Side-chain replacements in a minibinder against a Vibrio DUF6795 protein

The starting design is an 89-residue minibinder that rests two helices and their connecting loop against a DUF6795 domain-containing protein from Vibrio. All structures here are computed, so every effect on binding is a prediction rather than a measurement.

Target sequence: MNKEDFYEYTPHISGKIFNHKNPIANQEIVFGINSEKVNKEIICKTDNNGSFSFNSIFVERDKETEVIFSEKRVSLYIITEYEGKRAILWNSTLSGFEVTDFERNNLGSLRCDLDSPITSFSFRNENANSAPIYVYSQCSLFGYFESEAIGE

Starting binder sequence: QKRRRRARRKFVEFLRKIPNRREFPLRFQIQSRVDRIRWYLEQQGSDDSEAMKLAEEVEENLGKASPEEVRKMLQRLLKAFRKEQKEKQ

Predicted structure:
């Protein structure tokens, strides 16, 4: 993996947004991170193809803090305000210090139709005795074992 | 099932309209905790426990109560859940 002094907090994020199959260019996308060590928003704009991206975030490890705080929670949200309506591209609360395969695969290739309903996706936890990881999104995700469309 | 879907739909509609998006991580973190606690309780067959009832209360109020009210409800839920987990050991 990476250097022992750092861990990957978020993977590289990349995606496209569209409405009625038309790419949405020059649209502000907000990526928010909320955790014990990092609390910020990063903003970008989509290009002519409706594409956006955000760099990975790495955080310096503090072994004393990690031992004292046995679980770290990282909340991520990716949203945009389009035509007076907030679209939810990704909304999750994740634990641990490692980016999982489903995170890397989905966040690296988001495809989001802003007319899609918000759906709750259930991803299996690596630990079979732990609850699923739930992601709320208007994007087309894959690798989940269960989904339920919630809102419009 | 229908009651829960309605509560979650209202929560999502609230998230779409919330003016201060800094409230977004708080509200969603609480929903995530409710989702997980409900899963554990369902796996244990504890569908009628005090913790489950409190989880339903949090979920129904997550899209309308103040941040402070929701945090208080969450604390009651967590206390009940921890107590029930110890009793099952």
């Amino acid at each position: 993996m990476n250097k022992e002094d750092f861990y990957e907090y978020t993977p590289h994020i990349s995606g496209k947004i569209f409405n009625h199959k038309n790419p949405i260019a020059n649209q502000e996308i907000v990526f928010g991170i909320n955790s014990e060590k990092v609390n910020k928003e990063i903003i970008c704009k989509t290009d002519n193809n409706g594409s956006f991206s955000f760099n990975s975030i790495f955080v310096e490890r503090d072994k004393e803090t990690e031992v004292i705080f046995s679980e770290k929670r990282v909340s991520l949200y990716i949203i945009t305000e389009y035509e007076g309506k907030r679209a939810i591209l990704w909304n999750s609360t994740l634990s641990g210090f490692e980016v999982t395969d489903f995170e890397r695969n989905n966040l690296g290739s988001l495809r989001c139709d802003l007319d899609s309903p918000i759906t709750s996706f259930s991803f299996r936890n690596e630990n079979a005795n732990s609850a699923p990881i739930y992601v709320y999104s208007q994007c087309s995700l894959f690798g989940y074992f269960e989904s339920e469309a919630i809102g419009e | 099932q229908k009651r829960r879907r309605r509560a979650r739909r209202k929560f999502v509609e609230f998230l779409r309209k919330i003016p201060n998006r800094r409230e977004f991580p708080l509200r969603f973190q609480i929903q995530s905790r409710v989702d997980r606690i409900r899963w554990y309780l369902e796996q244990q067959g504890s569908d009628d426990s005090e913790a489950m009832k409190l989880a339903e209360e949090v979920e129904e109020n997550l899209g309308k109560a103040s941040p402070e009210e929701v945090r208080k409800m969450l604390q009651r839920l967590l206390k009940a859940f921890r107590k029930e987990q110890k009793e099952k050991q």

On the binder's first helix, R5 and R8 form salt bridges with target E148, and V12 lies against target I118 and I150. Binder L15, R16 and I18 hydrogen-bond with target R86 around the turn into the loop. The second helix runs across the target's strands. Here binder R21 pairs with target E41, F24 covers target Y77, I79, I88 and N91, and F28 meets target N91, S92 and Y136. Farther along, binder D35 hydrogen-bonds to target Y136, while W39 and Y40 rest on the target loop around A131. Each variant is built on the current lead, the best design so far, and compared with it.

For the Q31->F variant, binding to the target probably deteriorates. Binder Q31, on the second helix, only grazes target Y136, and the phenyl ring does no more. Binder R8 and V12 pick up packing on that tyrosine, but the hydrogen bonds from binder D35 to target Y136 and from binder Q29 to target N34 disappear. The ring may disturb its neighbors without earning a contact of its own. The starting design remains the lead.

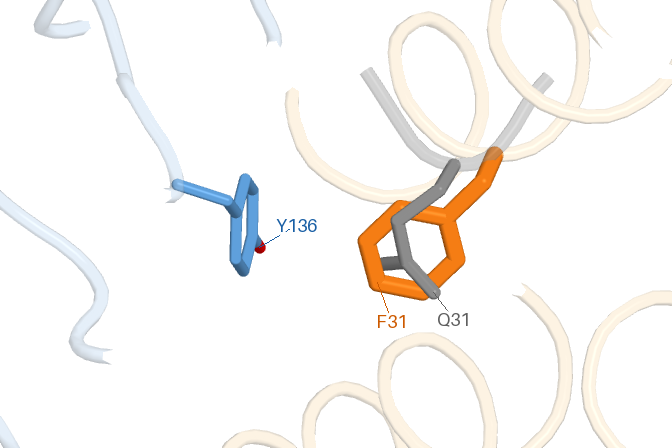
Q31->F beside target Y136, with the old side chain in gray, the new one in orange and the target in blue. Here and below, any dashes link polar atoms that lie close in one sampled model; the text goes by what most predictions agree on, which may be fewer bonds.

With D35->W included, the binder is predicted to underperform the current lead by a wide margin. The aspartate lies against target Y134 and hydrogen-bonds to target Y136. Tryptophan touches both rings but gives up that bond, and binder F24 loses its contact with target I88. A tyrosine offers a hydroxyl as well as a ring, and a bulky aromatic here seems a poor substitute for a polar partner. The replacement is dropped.

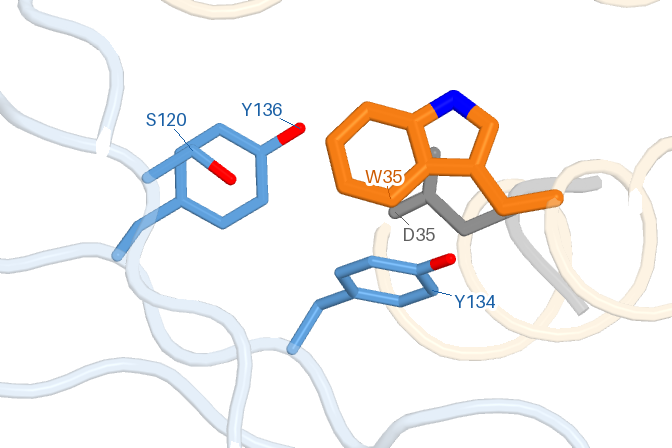
D35->W with target S120, Y134 and Y136.

It would seem that P19->I leaves predicted affinity about where it was. The proline, in the binder's loop, only brushes target R86, and isoleucine makes no lasting contact. The binder does shift, losing the salt bridges from R5 and R8 to target E148 while F24 gains target A87 and F28 gains target I118. These changes may roughly cancel. The lead keeps its proline.

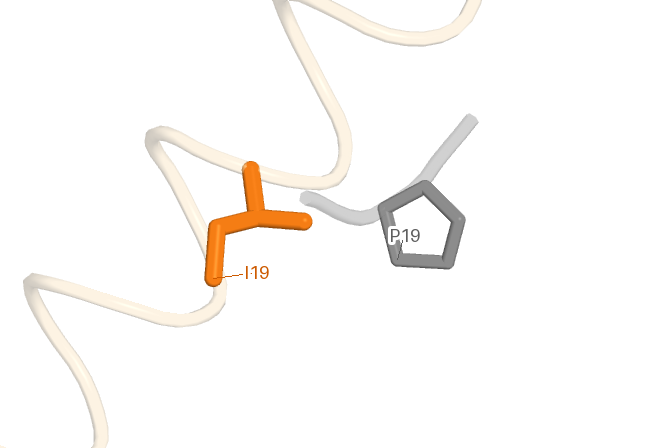
P19->I, with the old binder laid onto the new pose and no target residue near enough to draw.

Next comes R21->K + F28->Y + D35->L, which is predicted to hurt binding badly. Lysine preserves the salt bridge to target E41, trading contact with target V30 for I79. Tyrosine stays on target N91 and Y136 but leaves S92. Leucine, like tryptophan before it, touches both target tyrosines without hydrogen-bonding to Y136, although binder Q31 now makes such a bond. A nonpolar residue at 35 is a plausible cause, but the three effects cannot be separated, and none of the replacements is kept.

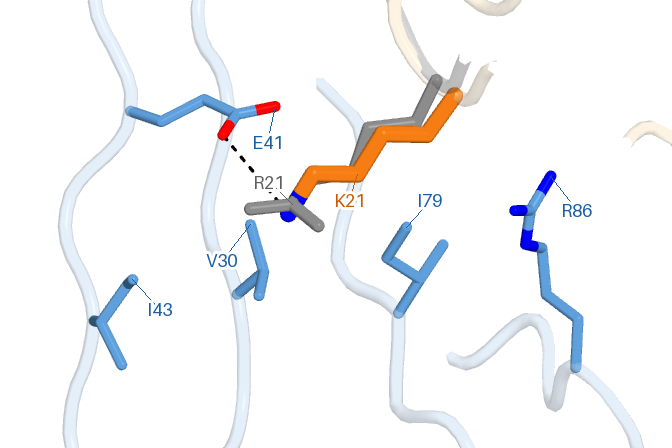
R21->K with target V30, E41, I43, I79 and R86.

Computationally, the binder carrying F28->K compares very unfavorably with the current lead. Phenylalanine sits in the middle of the interface against target N91, S92 and Y136. With lysine there, no reliable bound arrangement emerges, so new contacts cannot be read. A likely explanation is the cost of burying a charge where none of these neighbors can balance it. The phenylalanine stays.

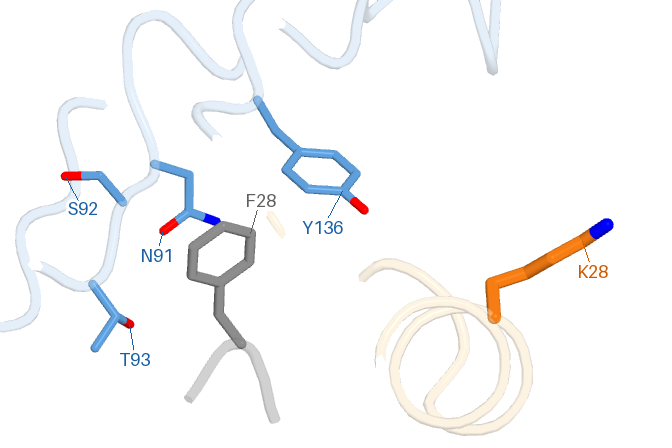
F28->K laid onto the earlier design's pose, with target N91, S92, T93 and Y136.

R16->L + F28->V + W39->Q versus the current lead: a large predicted advantage to the lead. Again the binder's placement is too uncertain to interpret. The replacements remove an arginine that bonds to the backbone of target R86, shrink the central phenylalanine, and take the indole off the target loop from N129 to P132. Three separate parts of the interface change at once, so no single one can be blamed. The variant is set aside.

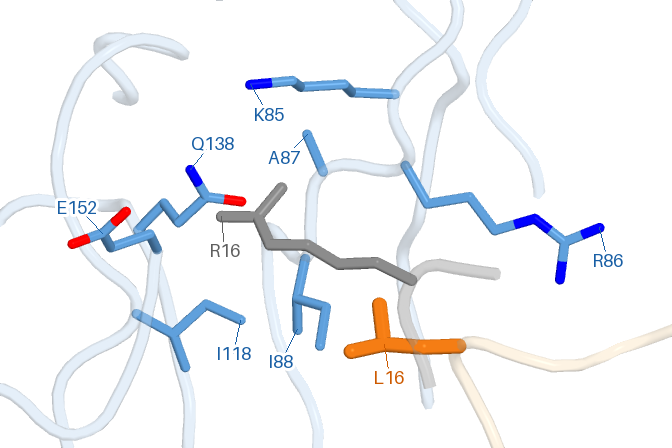
R16->L with target K85, R86, A87, I88, I118, Q138 and E152.

For the R21->N variant, binding probably weakens. At the start of the binder's second helix, arginine lies along target V30 and E41 and pairs with the glutamate's charge. Asparagine, short and neutral, keeps no stable contact. With no other contact changing, the result suggests that reach and positive charge matter here. R21 is retained.

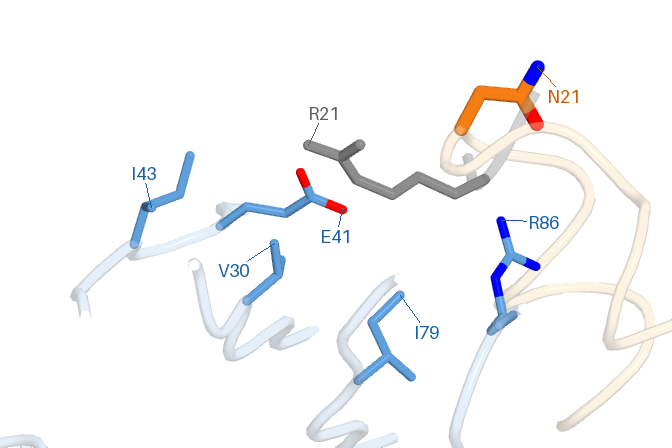
R21->N with target V30, E41, I43, I79 and R86.

With S32->H included, the binder is expected to outbind the current lead. The serine, midway along the second helix, hardly reaches target T93. Histidine hydrogen-bonds to target N91 and fits against target S92, T93, Y134 and Y136. Its ring is both flat and polar, which appears to suit an underfilled space lined with tyrosines and small polar residues. The gain comes despite a few losses, including the bond from binder R16 to the backbone of target R86. This variant becomes the current lead.

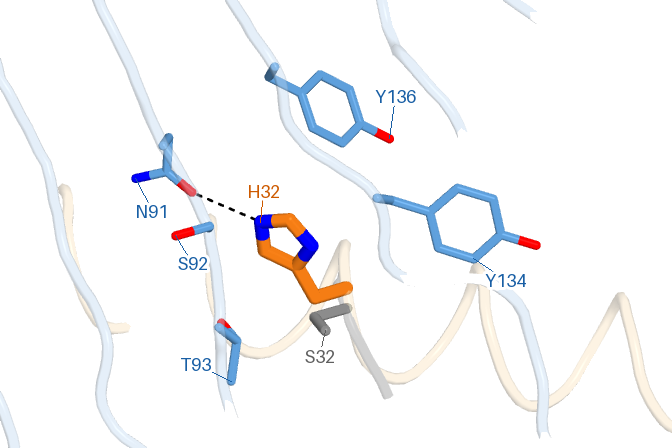
S32->H with target N91, S92, T93, Y134 and Y136.

It would seem that R5->S + L15->K + Q29->L leaves predicted affinity lower. Binder R5, by now only skimming target E148 and A149, becomes a serine with no regular partner. Position 15 loses its backbone hydrogen bond to target R86, and leucine at 29 meets target S75 more loosely than glutamine does. The pose also moves, taking binder R8 away from target Y136, E148 and I150. New contacts from binder F24, P25 and F28 apparently fail to compensate. None of the three is carried forward.

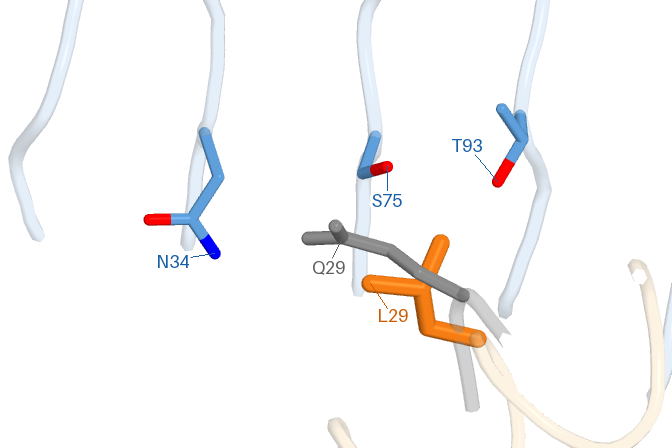
Q29->L with target N34, S75 and T93.

Consider F28->M + V34->L + D35->Q, which is predicted to help binding. Methionine keeps the contacts with target N91 and Y136 while releasing I88. Binder position 34 has no lasting target contact with either side chain. Glutamine at 35 stays against target Y134 and hydrogen-bonds to both target Y136 and S120, its longer amide reaching a second partner. Elsewhere, binder Q31 bonds to target Y136, H32 adds packing on target N91, and R16 regains the backbone of target R86, while R8 loses its bond to target Y136. The richer polar network may explain the gain, though no replacement can be credited alone. All three join H32 in the new lead.

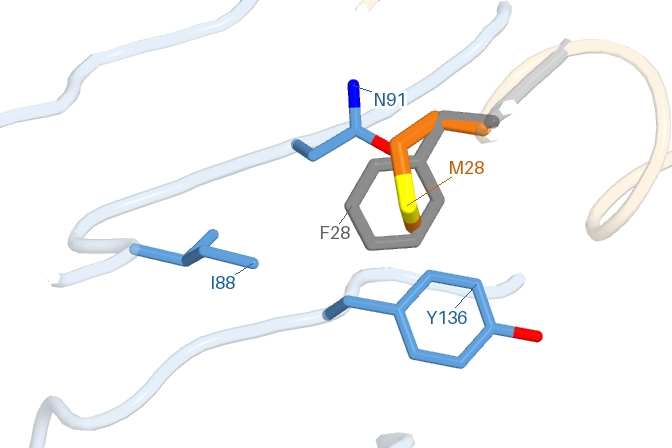
F28->M with target I88, N91 and Y136.

Computationally, the binder carrying Q29->G binds comparably to the current lead. Glycine gives up the glutamine's contact with target S75, and binder V12 recovers a contact with target I118. Glycine also tends to destabilize helices, yet no net penalty appears, suggesting that this side chain contributes little. The lead is unchanged.

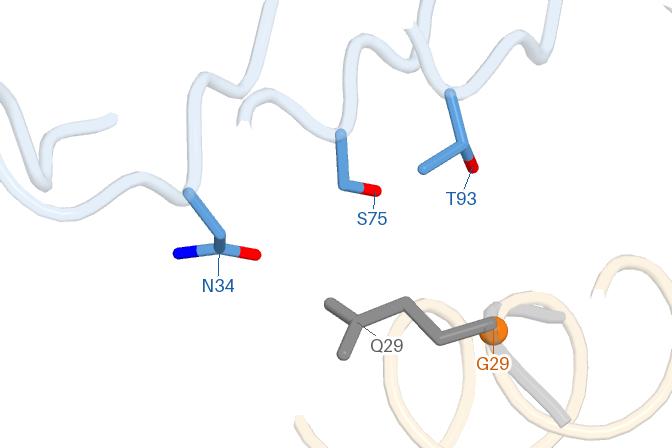
Q29->G with target N34, S75 and T93.

L15->Y + Q31->M + H32->Q versus the current lead: predicted advantage to the lead. Tyrosine at 15 only grazes target R86, and the backbone hydrogen bond there is lost. Methionine at 31 still touches target Y136 but no longer bonds to it. Glutamine at 32 hydrogen-bonds to target N91, T93 and the backbone of Y134, yet gives up the histidine's packing on those residues. Added hydrogen bonds at one position therefore need not improve the whole design, though which replacement costs most is unresolved. The lead keeps its residues.

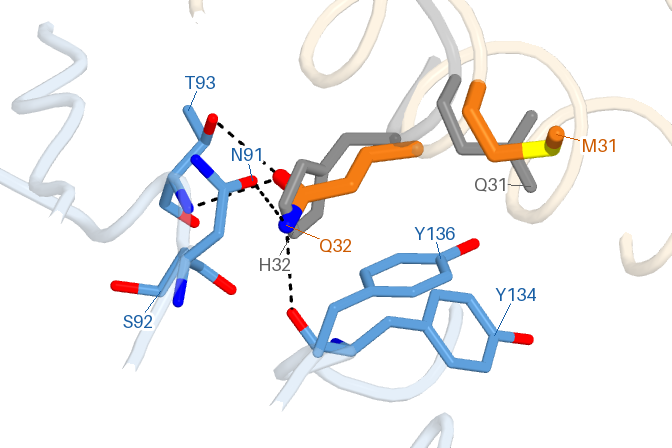
Q31->M + H32->Q with target N91, S92, T93, Y134 and Y136.

For the R16->D + N20->Q + Y40->W variant, binding probably deteriorates sharply, and the model finds no dependable pose. In the lead, binder R16 lies along target K85 and I118 and hydrogen-bonds to Q138 and the backbones of R86 and E152. Aspartate has neither that reach nor side-chain hydrogen-bond donors. Binder N20 makes only glancing contact with target R86, while Y40 bonds to the backbone of target A131, a link that tryptophan may not reproduce. Losing the arginine is a reasonable suspect but is not tested alone. The variant is dropped.

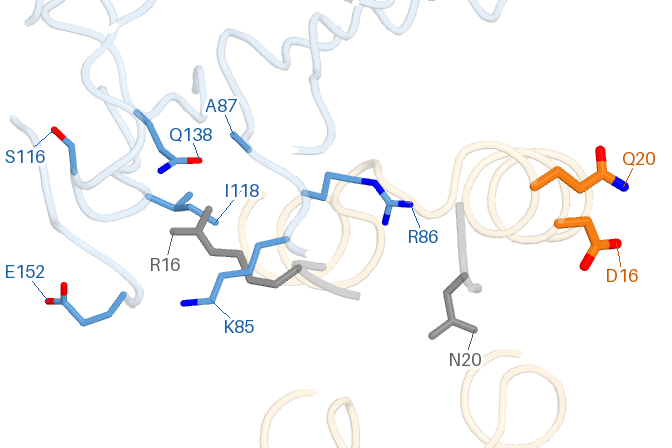
R16->D + N20->Q laid onto the earlier design's pose, with target K85, R86, A87, S116, I118, Q138 and E152.

With R8->N + K17->E + N20->E included, the binder is expected to fall behind the current lead. Asparagine at 8 still touches target I150 but cannot form the salt bridge to E148. Glutamate at 17 loses the backbone bond to target R86, and glutamate at 20 only brushes that arginine. Binder H32 also loses packing on target N91. The added negative charges find no salt bridge to make up for the one removed, which may contribute. These replacements are not kept.

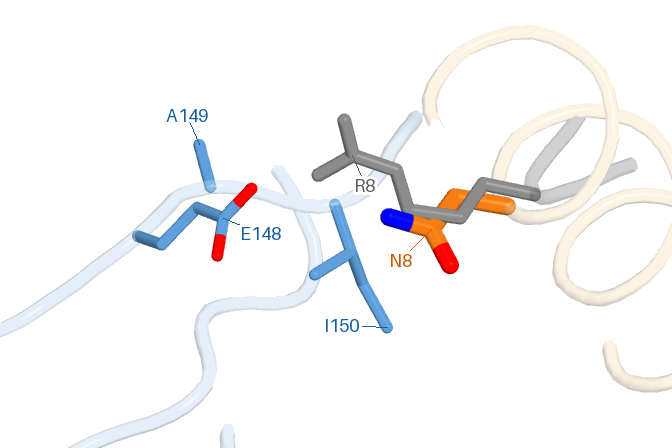
R8->N with target E148, A149 and I150.

It would seem that P25->F leaves predicted affinity much as it is. Proline, early in the binder's second helix, rests on target Y77, and phenylalanine extends this contact to target N34 and S75. Binder R21 regains packing on target E41, but Q29 loses target S75 and L15 loses its backbone bond to target R86. The ring appears to fit while displacing about as much as it adds. P25 stays.

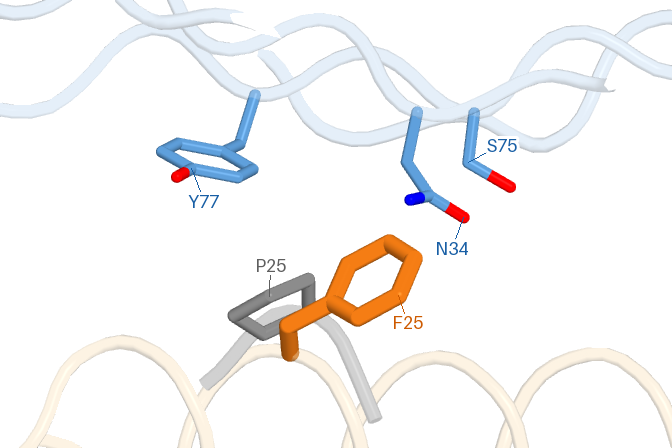
P25->F with target N34, S75 and Y77.

Now take N20->Y, which is predicted to hurt binding. Both side chains at this binder loop position barely reach target R86. The only contact lost is the packing of binder H32 on target N91, well away from the replacement, so the local contacts do not explain the result. Asparagine may favor the loop's shape, but that is conjecture. The lead keeps N20.

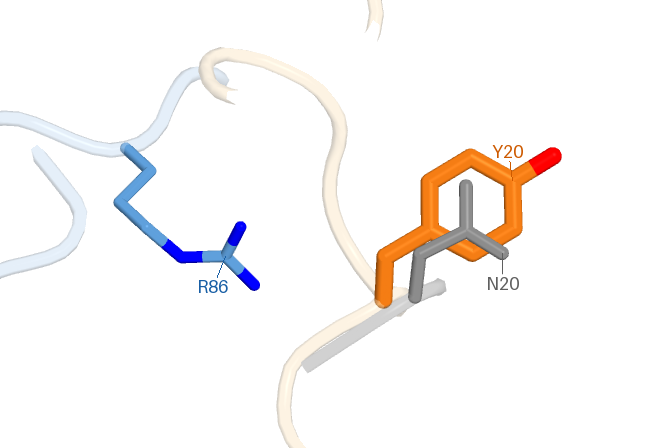
N20->Y beside target R86.

Computationally, the binder carrying Q29->E is level with the current lead. Glutamate leaves target S75 and comes just within reach of target R73, without forming a salt bridge. As with glycine, the result suggests that little depends on the contact at position 29. The replacement is not adopted.

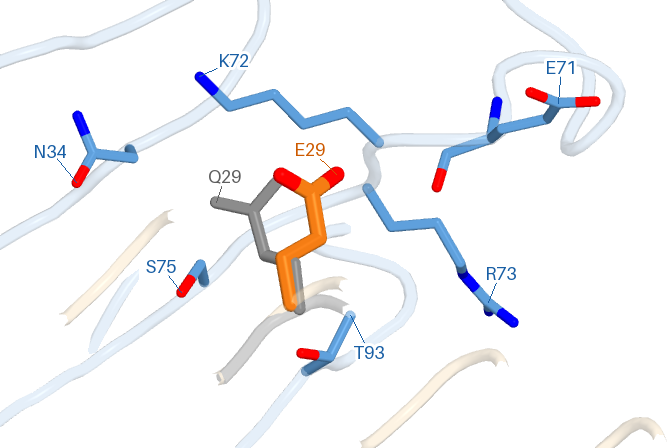
Q29->E with target N34, E71, K72, R73, S75 and T93.

The best design overall carries F28->M + S32->H + V34->L + D35->Q. It is predicted to bind better than the starting design, and its interface is modeled with confidence.

Final binder sequence: QKRRRRARRKFVEFLRKIPNRREFPLRMQIQHRLQRIRWYLEQQGSDDSEAMKLAEEVEENLGKASPEEVRKMLQRLLKAFRKEQKEKQ

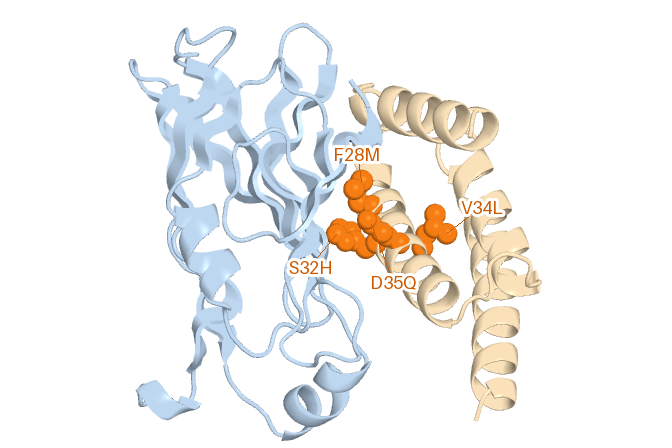
The whole final complex, with the target in pale blue, the binder in pale orange and the side chains that differ from the start as orange spheres.

The predictions favor a binder whose second helix fits closely over target N91, Y134 and Y136. Histidine at binder position 32 has the clearest support, filling space while hydrogen-bonding to target N91. Position 28 appears to need a sizable nonpolar side chain, such as methionine or phenylalanine, and lysine there is strongly disfavored. At 35 the predictions favor a polar partner for target Y136, with glutamine also reaching S120. Glutamine at 31 adds another bond to that tyrosine. Tryptophan at 35 and phenylalanine at 31 are best avoided.

Around this center, the modeled interface favors a long, positive side chain at binder position 21 for target E41. The best design also keeps R8 for target E148 and R16 for the target backbone at R86 and E152, although these arginines are replaced only in combinations. The same caution applies to W39 and Y40 on the target loop around A131, and binder F24, which covers target Y77, I79 and I88, is never varied. Binder positions 19, 25 and 29 tolerate the single replacements tried without a predicted gain, whereas asparagine is preferred to tyrosine at 20 despite making little contact.